Engineer: The target is a bacterial acetyltransferase of the GNAT family: MKNEIIAKTKVIPATLDDYPIVRNMAQLYIYDASRGCGFSLNKQGLYQYRDYKEYFENSDRAAYIVKVENELAGFVLLNKVCAYAESEWNVGEFFILSKFQGQGVGKEVAKKVWQLHPGKWEVPVVPQNRSALVFWRSIISNVTNNQYKEEMKDVERGQDQVQRVIFSFAVL

The starting binder is a nanobody, numbered sequentially along its chain rather than by an antibody scheme: QVQLVESGGGLVQAGGSLRLSCAASGFDSSLLPAYWYRQAPGKEREWVAAISRSGSYTEYADSVKGRFTISRDNAKNTVYLQMNSLKPEDTAVYYCYVRYKKGYWGQGTQVTVSA

Predicted starting complex, target first:
Amino acid sequence: MKNEIIAKTKVIPATLDDYPIVRNMAQLYIYDASRGCGFSLNKQGLYQYRDYKEYFENSDRAAYIVKVENELAGFVLLNKVCAYAESEWNVGEFFILSKFQGQGVGKEVAKKVWQLHPGKWEVPVVPQNRSALVFWRSIISNVTNNQYKEEMKDVERGQDQVQRVIFSFAVL
Amino acid sequence: QVQLVESGGGLVQAGGSLRLSCAASGFDSSLLPAYWYRQAPGKEREWVAAISRSGSYTEYADSVKGRFTISRDNAKNTVYLQMNSLKPEDTAVYYCYVRYKKGYWGQGTQVTVSA
């Protein structure tokens, strides 16, 4: 039942021992994202994701594993690479396994992460990802009582400039 | 010089209570969330509880919810785990954990719950 699943949702800090688990789930995450973006596999049949190890080795980053009733259900990667100077945290990567989607797990995970790290937040969304825009707008508007900013910005990704919709808000 | 030191472990009969402490030194732990983990013999280390930097938000593994309470005293740079209604399956080495610049673990404190 939906209420039982939400009540059994846990956000658990990922330690270095959990890095291989998050790396494996990142393959699922990138596959899901690739439906709109067309990412390519390497010769070993894997997607390349260059930055996620830093979430376990760098103090300005954090990693969480999501579990529902002790079953792996996703991960969250946080960093401090923000578009606005006043922002303290950025949701870098957010993945909920498809069997747990549409059941309130994502909303519960986001709220728990923000409660662990209160302050000024950003959530960047690829503008073409309409479902992510709907998801994040709904949660952020609810949590902040509509006290948030939603703005299209050019941001740096490696040597390139890319567009993102940036949600910015405070969690007390 | 960053250090986490757990204390308060010991032998206790089922149904009993223990209070664990994790004293931090070499950094200001009040700026960070803190966590308790445990590891039973032959098993993987498992998460037990989390607390936000102010102590206003707490979270627990289902196996300990309602029996264990995490708290902190930021003036003392210390995190606590109050363990009530202990069961033999709670027998483990208990570790505190923080992300300061990297993950730091304490040395652990043994909790043994006899039937």

Where does it sit?

Analyst: It covers the target's strand residues K10, I12, P13 and Y64, nearby T15, the stretch from Y55 to R61, and a helix and loop from K112 to H117. Both its CDR loops and its framework take part. All structures and binding outcomes here are computational estimates, and none has been measured.

Engineer: The first step pairs Y35->M with R99->L. The binder's Y35, in CDR1, rests on the target's P13 and hydrogen-bonds to Y64. Its R99, in CDR3, lies against the target's F56 and hydrogen-bonds to the backbone of Y55, N58 and R61. Is the pair tolerated without loss of affinity?

Analyst: No, predicted affinity drops. M35 still meets the target's P13, L99 lies against E57 and N58, and the binder's K102 gains a backbone hydrogen bond with E57. But neither new side chain replaces the old hydrogen bonds. That probably explains the loss, though either mutation could be responsible.

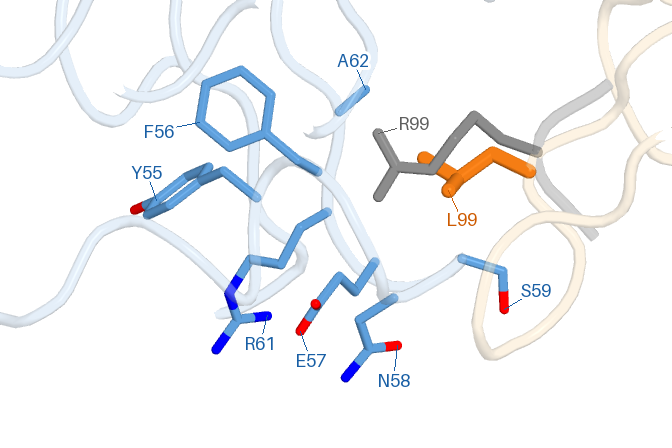
R99->L beside the target's Y55 to S59 and R61, with the old side chain gray, the new one orange and target residues blue. Only one of the repeated predictions is pictured each time, with dashes for its possible hydrogen bonds; only those that persist from model to model count as bonds in the text.

Engineer: Does Y35->D alone, replacing that tyrosine at the target's P13 and Y64, make a better binder?

Analyst: No, it is predicted to be far worse, and the model cannot place it reliably on the target. Aspartate is short and charged, so it likely neither covers the proline nor reaches Y64.

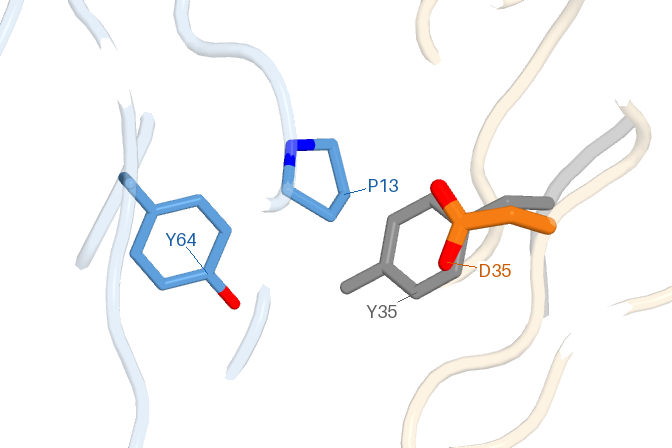
Y35->D with the target's P13 and Y64.

Engineer: Next come Y35->K, I51->V and R99->F. The binder's Y35 and R99 have the contacts described, while I51, in CDR2, only grazes the target's L116. What does this do to binding?

Analyst: It weakens predicted binding sharply, leaving no dependable bound structure. Lysine lacks tyrosine's ring, and phenylalanine cannot hydrogen-bond to the target's backbone. Both are plausible causes, but the three effects cannot be separated.

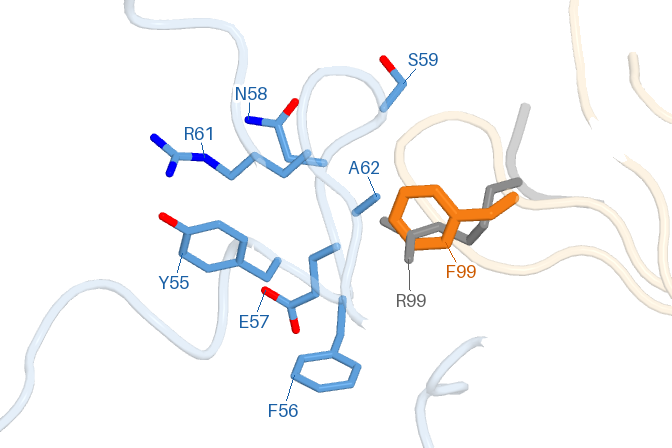
R99->F overlaid on the parent's pose, near the target's Y55 to S59 and R61.

Engineer: The binder's Y100, in CDR3, just brushes the target's S59. Is Y100->M tolerated?

Analyst: No, modelled affinity falls, even though M100 makes a backbone hydrogen bond with the target's S59. The contacts don't explain this. The tyrosine may help shape its own loop.

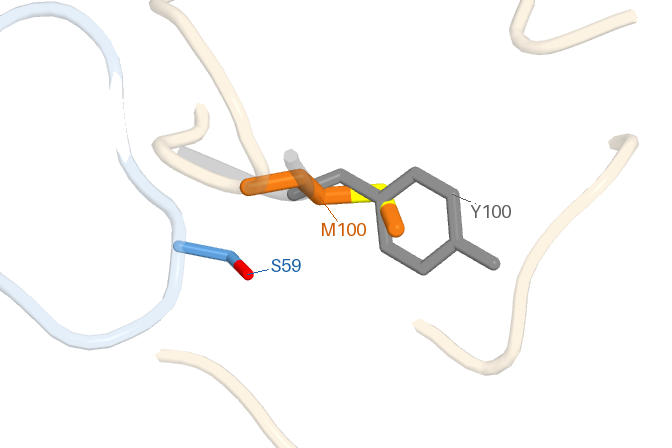
Y100->M next to the target's S59.

Engineer: Now Y35->W, E59->G and R99->Y. Besides the same contacts at 35 and 99, this involves the binder's E59, in CDR2, which forms salt bridges with the target's K10 and K112. Is the result a better binder?

Analyst: No, a much worse one by prediction, with no trustworthy placement. Glycine cannot form those salt bridges, and the new rings may fit poorly, but no single mutation can be blamed.

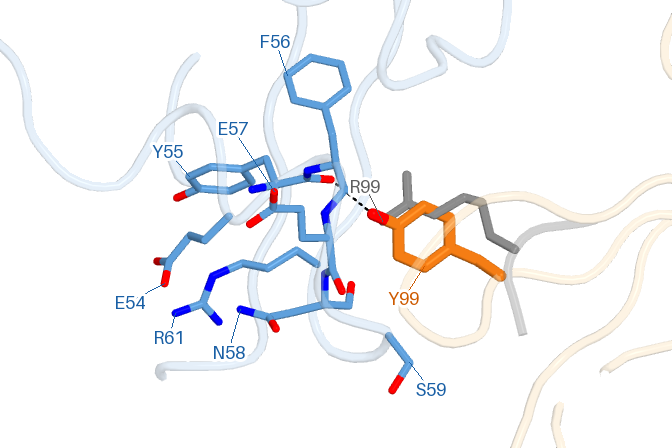
R99->Y with the target's E54 to S59 and R61.

Engineer: The binder's Y57, in CDR2, hydrogen-bonds to the target's K112 and lies against Q115 and L116. What does Y57->N do to binding?

Analyst: Predicted binding weakens greatly, and the model finds no convincing complex. Asparagine can hydrogen-bond, but it probably lacks the reach and broad surface to cover this helix.

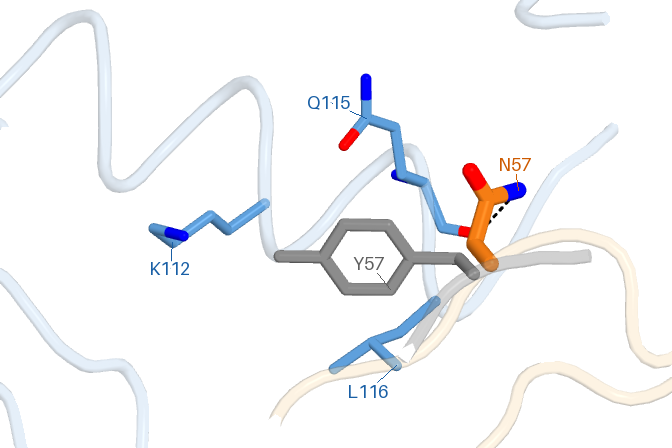
Y57->N by the target's K112, Q115 and L116.

Engineer: Take S54->Y in CDR2, with R99->Q and K102->R in CDR3. The binder's S54 and K102 have no consistent target contact, while R99 holds the backbone of the target's Y55, N58 and R61. Are these tolerated?

Analyst: Yes, and predicted affinity even improves, so this becomes the parent sequence. Q99 keeps those backbone hydrogen bonds and the packing on the target's F56, suggesting that a suitable hydrogen-bond donor matters more here than a charge. R102 now rests against the target's E57, Y54 has no regular partner, and the binder's K101 loses its backbone bond to the target's S59. The gain belongs to the three mutations together.

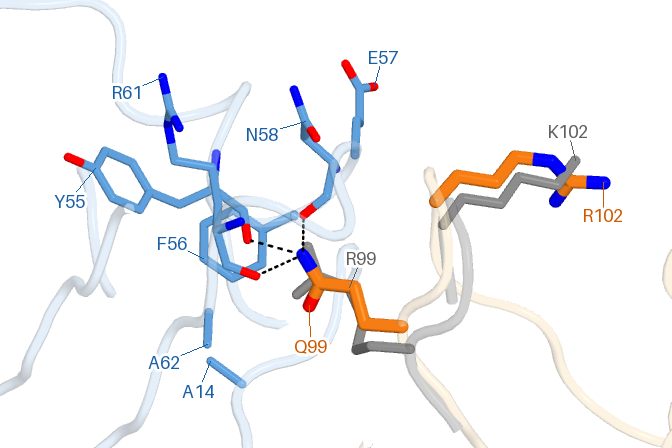
R99->Q and K102->R with the target's Y55 to N58 and R61.

Engineer: In this parent, the binder's Y57 lies across the target's K112, Q115 and L116. Does Y57->V make a better binder?

Analyst: No, the prediction is far worse, with no reliable docking. A small hydrophobic residue fares as badly as a small polar one did, which suggests the position needs tyrosine's size or flat ring.

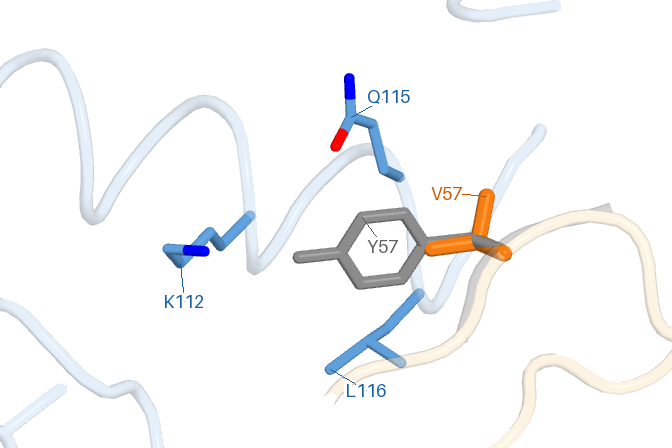
Y57->V by the target's K112, Q115 and L116.

Engineer: The binder's R53, in CDR2, has only a glancing contact with the target's L116. What does R53->K do to binding?

Analyst: It strengthens predicted binding and is carried forward. K53 forms a salt bridge with the target's E88, hydrogen-bonds to the backbone of L116 and P118, and rests on P118. Elsewhere, the binder's P33 meets the target's L116, Y57 loses its packing on K112, and K101 shifts its backbone bond from N58 to S59. With the charge unchanged, the slimmer lysine may simply let CDR2 settle closer.

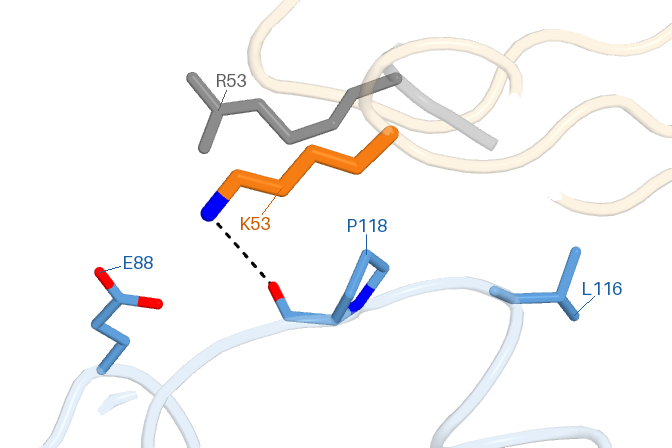
R53->K among the target's E88, L116 and P118.

Engineer: Next door, the binder's S52 touches the target's L116. Is S52->N tolerated?

Analyst: Yes, and computed affinity rises, making this the parent sequence. N52 hydrogen-bonds to the backbone of the target's Q115 and packs against L116 and P118, probably because its amide reaches farther than serine's hydroxyl. The binder's Y54 now meets P118 too, and Q99 regains contacts with F56 and N58 that had lapsed. Meanwhile, P33 leaves L116, and K53 loses its E88 salt bridge and L116 backbone bond, so those appear dispensable.

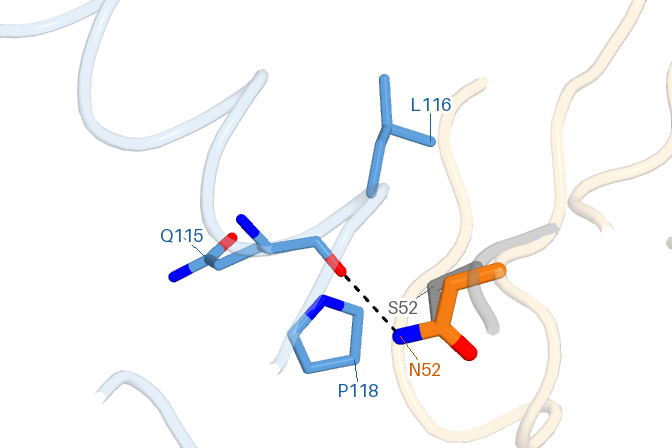
S52->N with the target's Q115, L116 and P118.

Engineer: Then N52->F with G103->N. The binder's N52 has those contacts with the target's Q115, L116 and P118, and G103, in CDR3, skims the target's F56. Does that give a better binder?

Analyst: No, a far worse one is predicted, and its position on the target is uncertain. Phenylalanine cannot make the hydrogen bond and may crowd the site, while replacing glycine could strain CDR3. Either might be the cause.

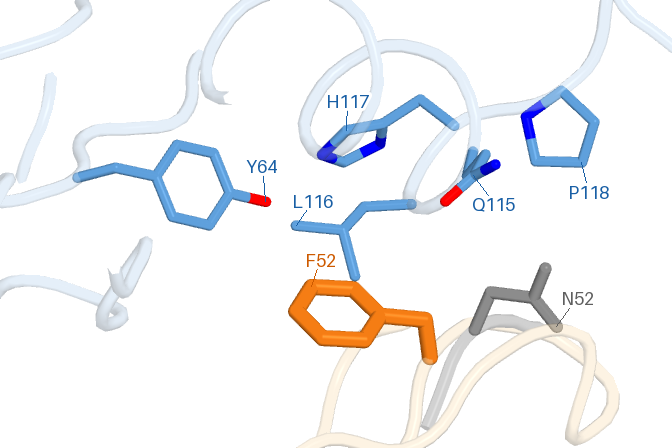
N52->F near the target's Y64 and Q115 to P118.

Engineer: The binder's D28, in CDR1, has no lasting contact with the target. What does D28->T do?

Analyst: Nothing notable; predicted binding holds steady. T28 also stays clear of the target, which likely explains the indifference. The parent sequence keeps D28.

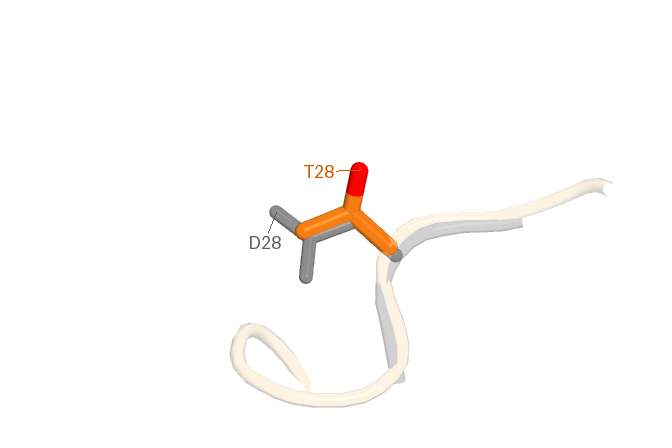
D28->T, with no target residue close enough to draw.

Engineer: The binder's K101, in CDR3, now shares a backbone hydrogen bond with the target's N58. Is K101->H tolerated?

Analyst: Yes, with predicted affinity about unchanged. H101 makes the same bond, presumably because main-chain pairing depends little on the side chain. The parent sequence retains K101.

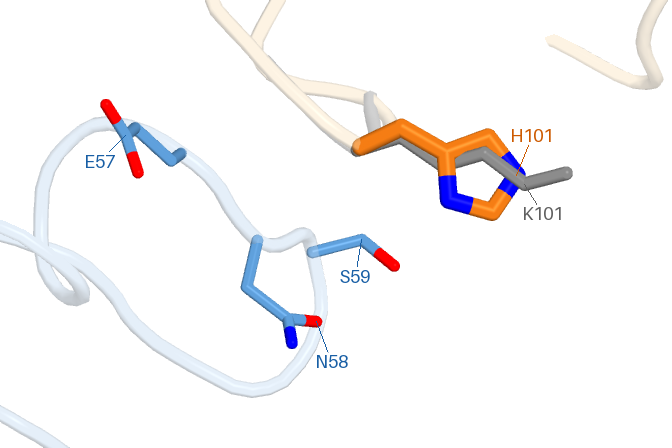
K101->H beside the target's E57, N58 and S59.

Engineer: In the current parent, the binder's K53 only grazes the target's P118. Does K53->T make a better binder?

Analyst: No, a worse one in the prediction, so lysine stays. T53 lightly touches the target's L116 and P118, a change too small to explain the loss. Lysine outperforms both arginine and threonine, so neither charge nor smaller size alone accounts for it.

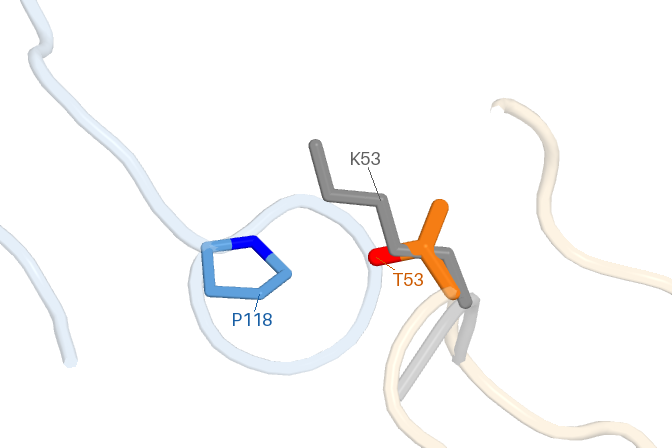
K53->T next to the target's P118.

Engineer: Consider L31->N with E59->D. The binder's L31, in CDR1, has no consistent target contact, and its E59 bridges the target's K10 and K112. What happens to binding?

Analyst: Predicted binding strengthens, and both mutations are kept. D59 preserves both salt bridges, and N31 remains away from the target. The shorter acid might hold the lysines with less flexibility, but the contacts show no clear cause, and neither mutation is tested alone.

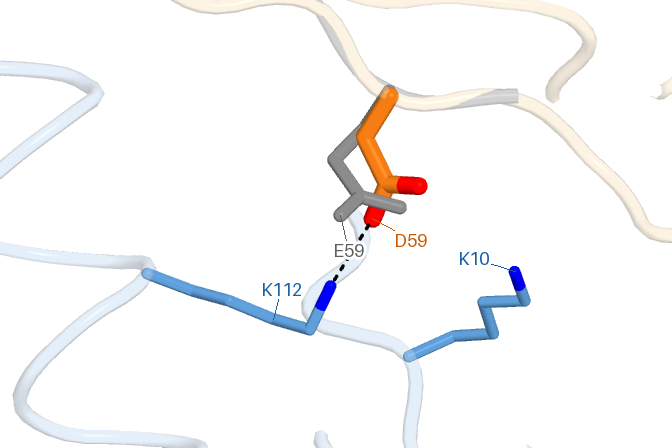
E59->D with the target's K10 and K112.

Engineer: Which design comes out best overall?

Analyst: That one, which is predicted to bind far better than the start, with a confidently modelled interface. It carries L31->N, S52->N, R53->K, S54->Y, E59->D, R99->Q and K102->R.

Its sequence is: QVQLVESGGGLVQAGGSLRLSCAASGFDSSNLPAYWYRQAPGKEREWVAAINKYGSYTDYADSVKGRFTISRDNAKNTVYLQMNSLKPEDTAVYYCYVQYKRGYWGQGTQVTVSA

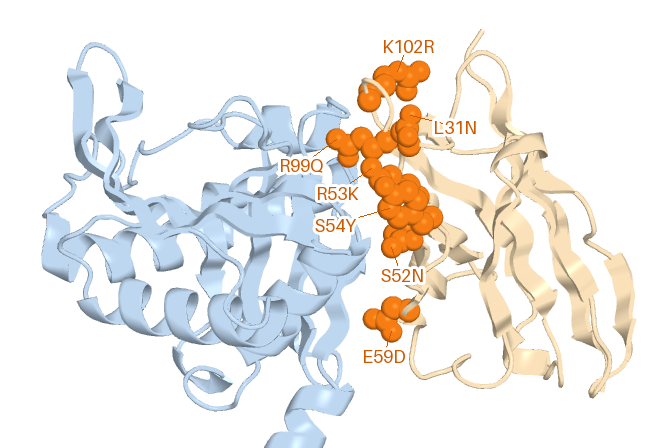
The whole final complex, with the target pale blue, the binder pale orange and side chains that differ from the start as orange spheres.

Engineer: So what does this target want from a binder?

Analyst: The predictions favor tyrosine at binder position 35, against the target's P13 and Y64, and at 57, across K112, Q115 and L116. The binder's Y37, W47, Y97 and W105 add aromatic cover over the target's I12, P13 and T15, though they are never varied.

They also favor side chains that hydrogen-bond to the target's backbone: asparagine at binder position 52 for Q115, and glutamine or arginine at 99 for Y55, N58 and R61. An acid at binder position 59 pairs with the target's K10 and K112, with the binder's D62 also engaging K10. Lysine at 53 and tyrosine at 100 are preferred for less obvious reasons, while 28 and 101 accept the substitutions tried.

The predictions argue against small residues at binder position 57 and aspartate at 35. On the weaker evidence of combined mutations, they also disfavor other replacements at 35, leucine or aromatic rings at 99, phenylalanine at 52 and removing the acid at 59.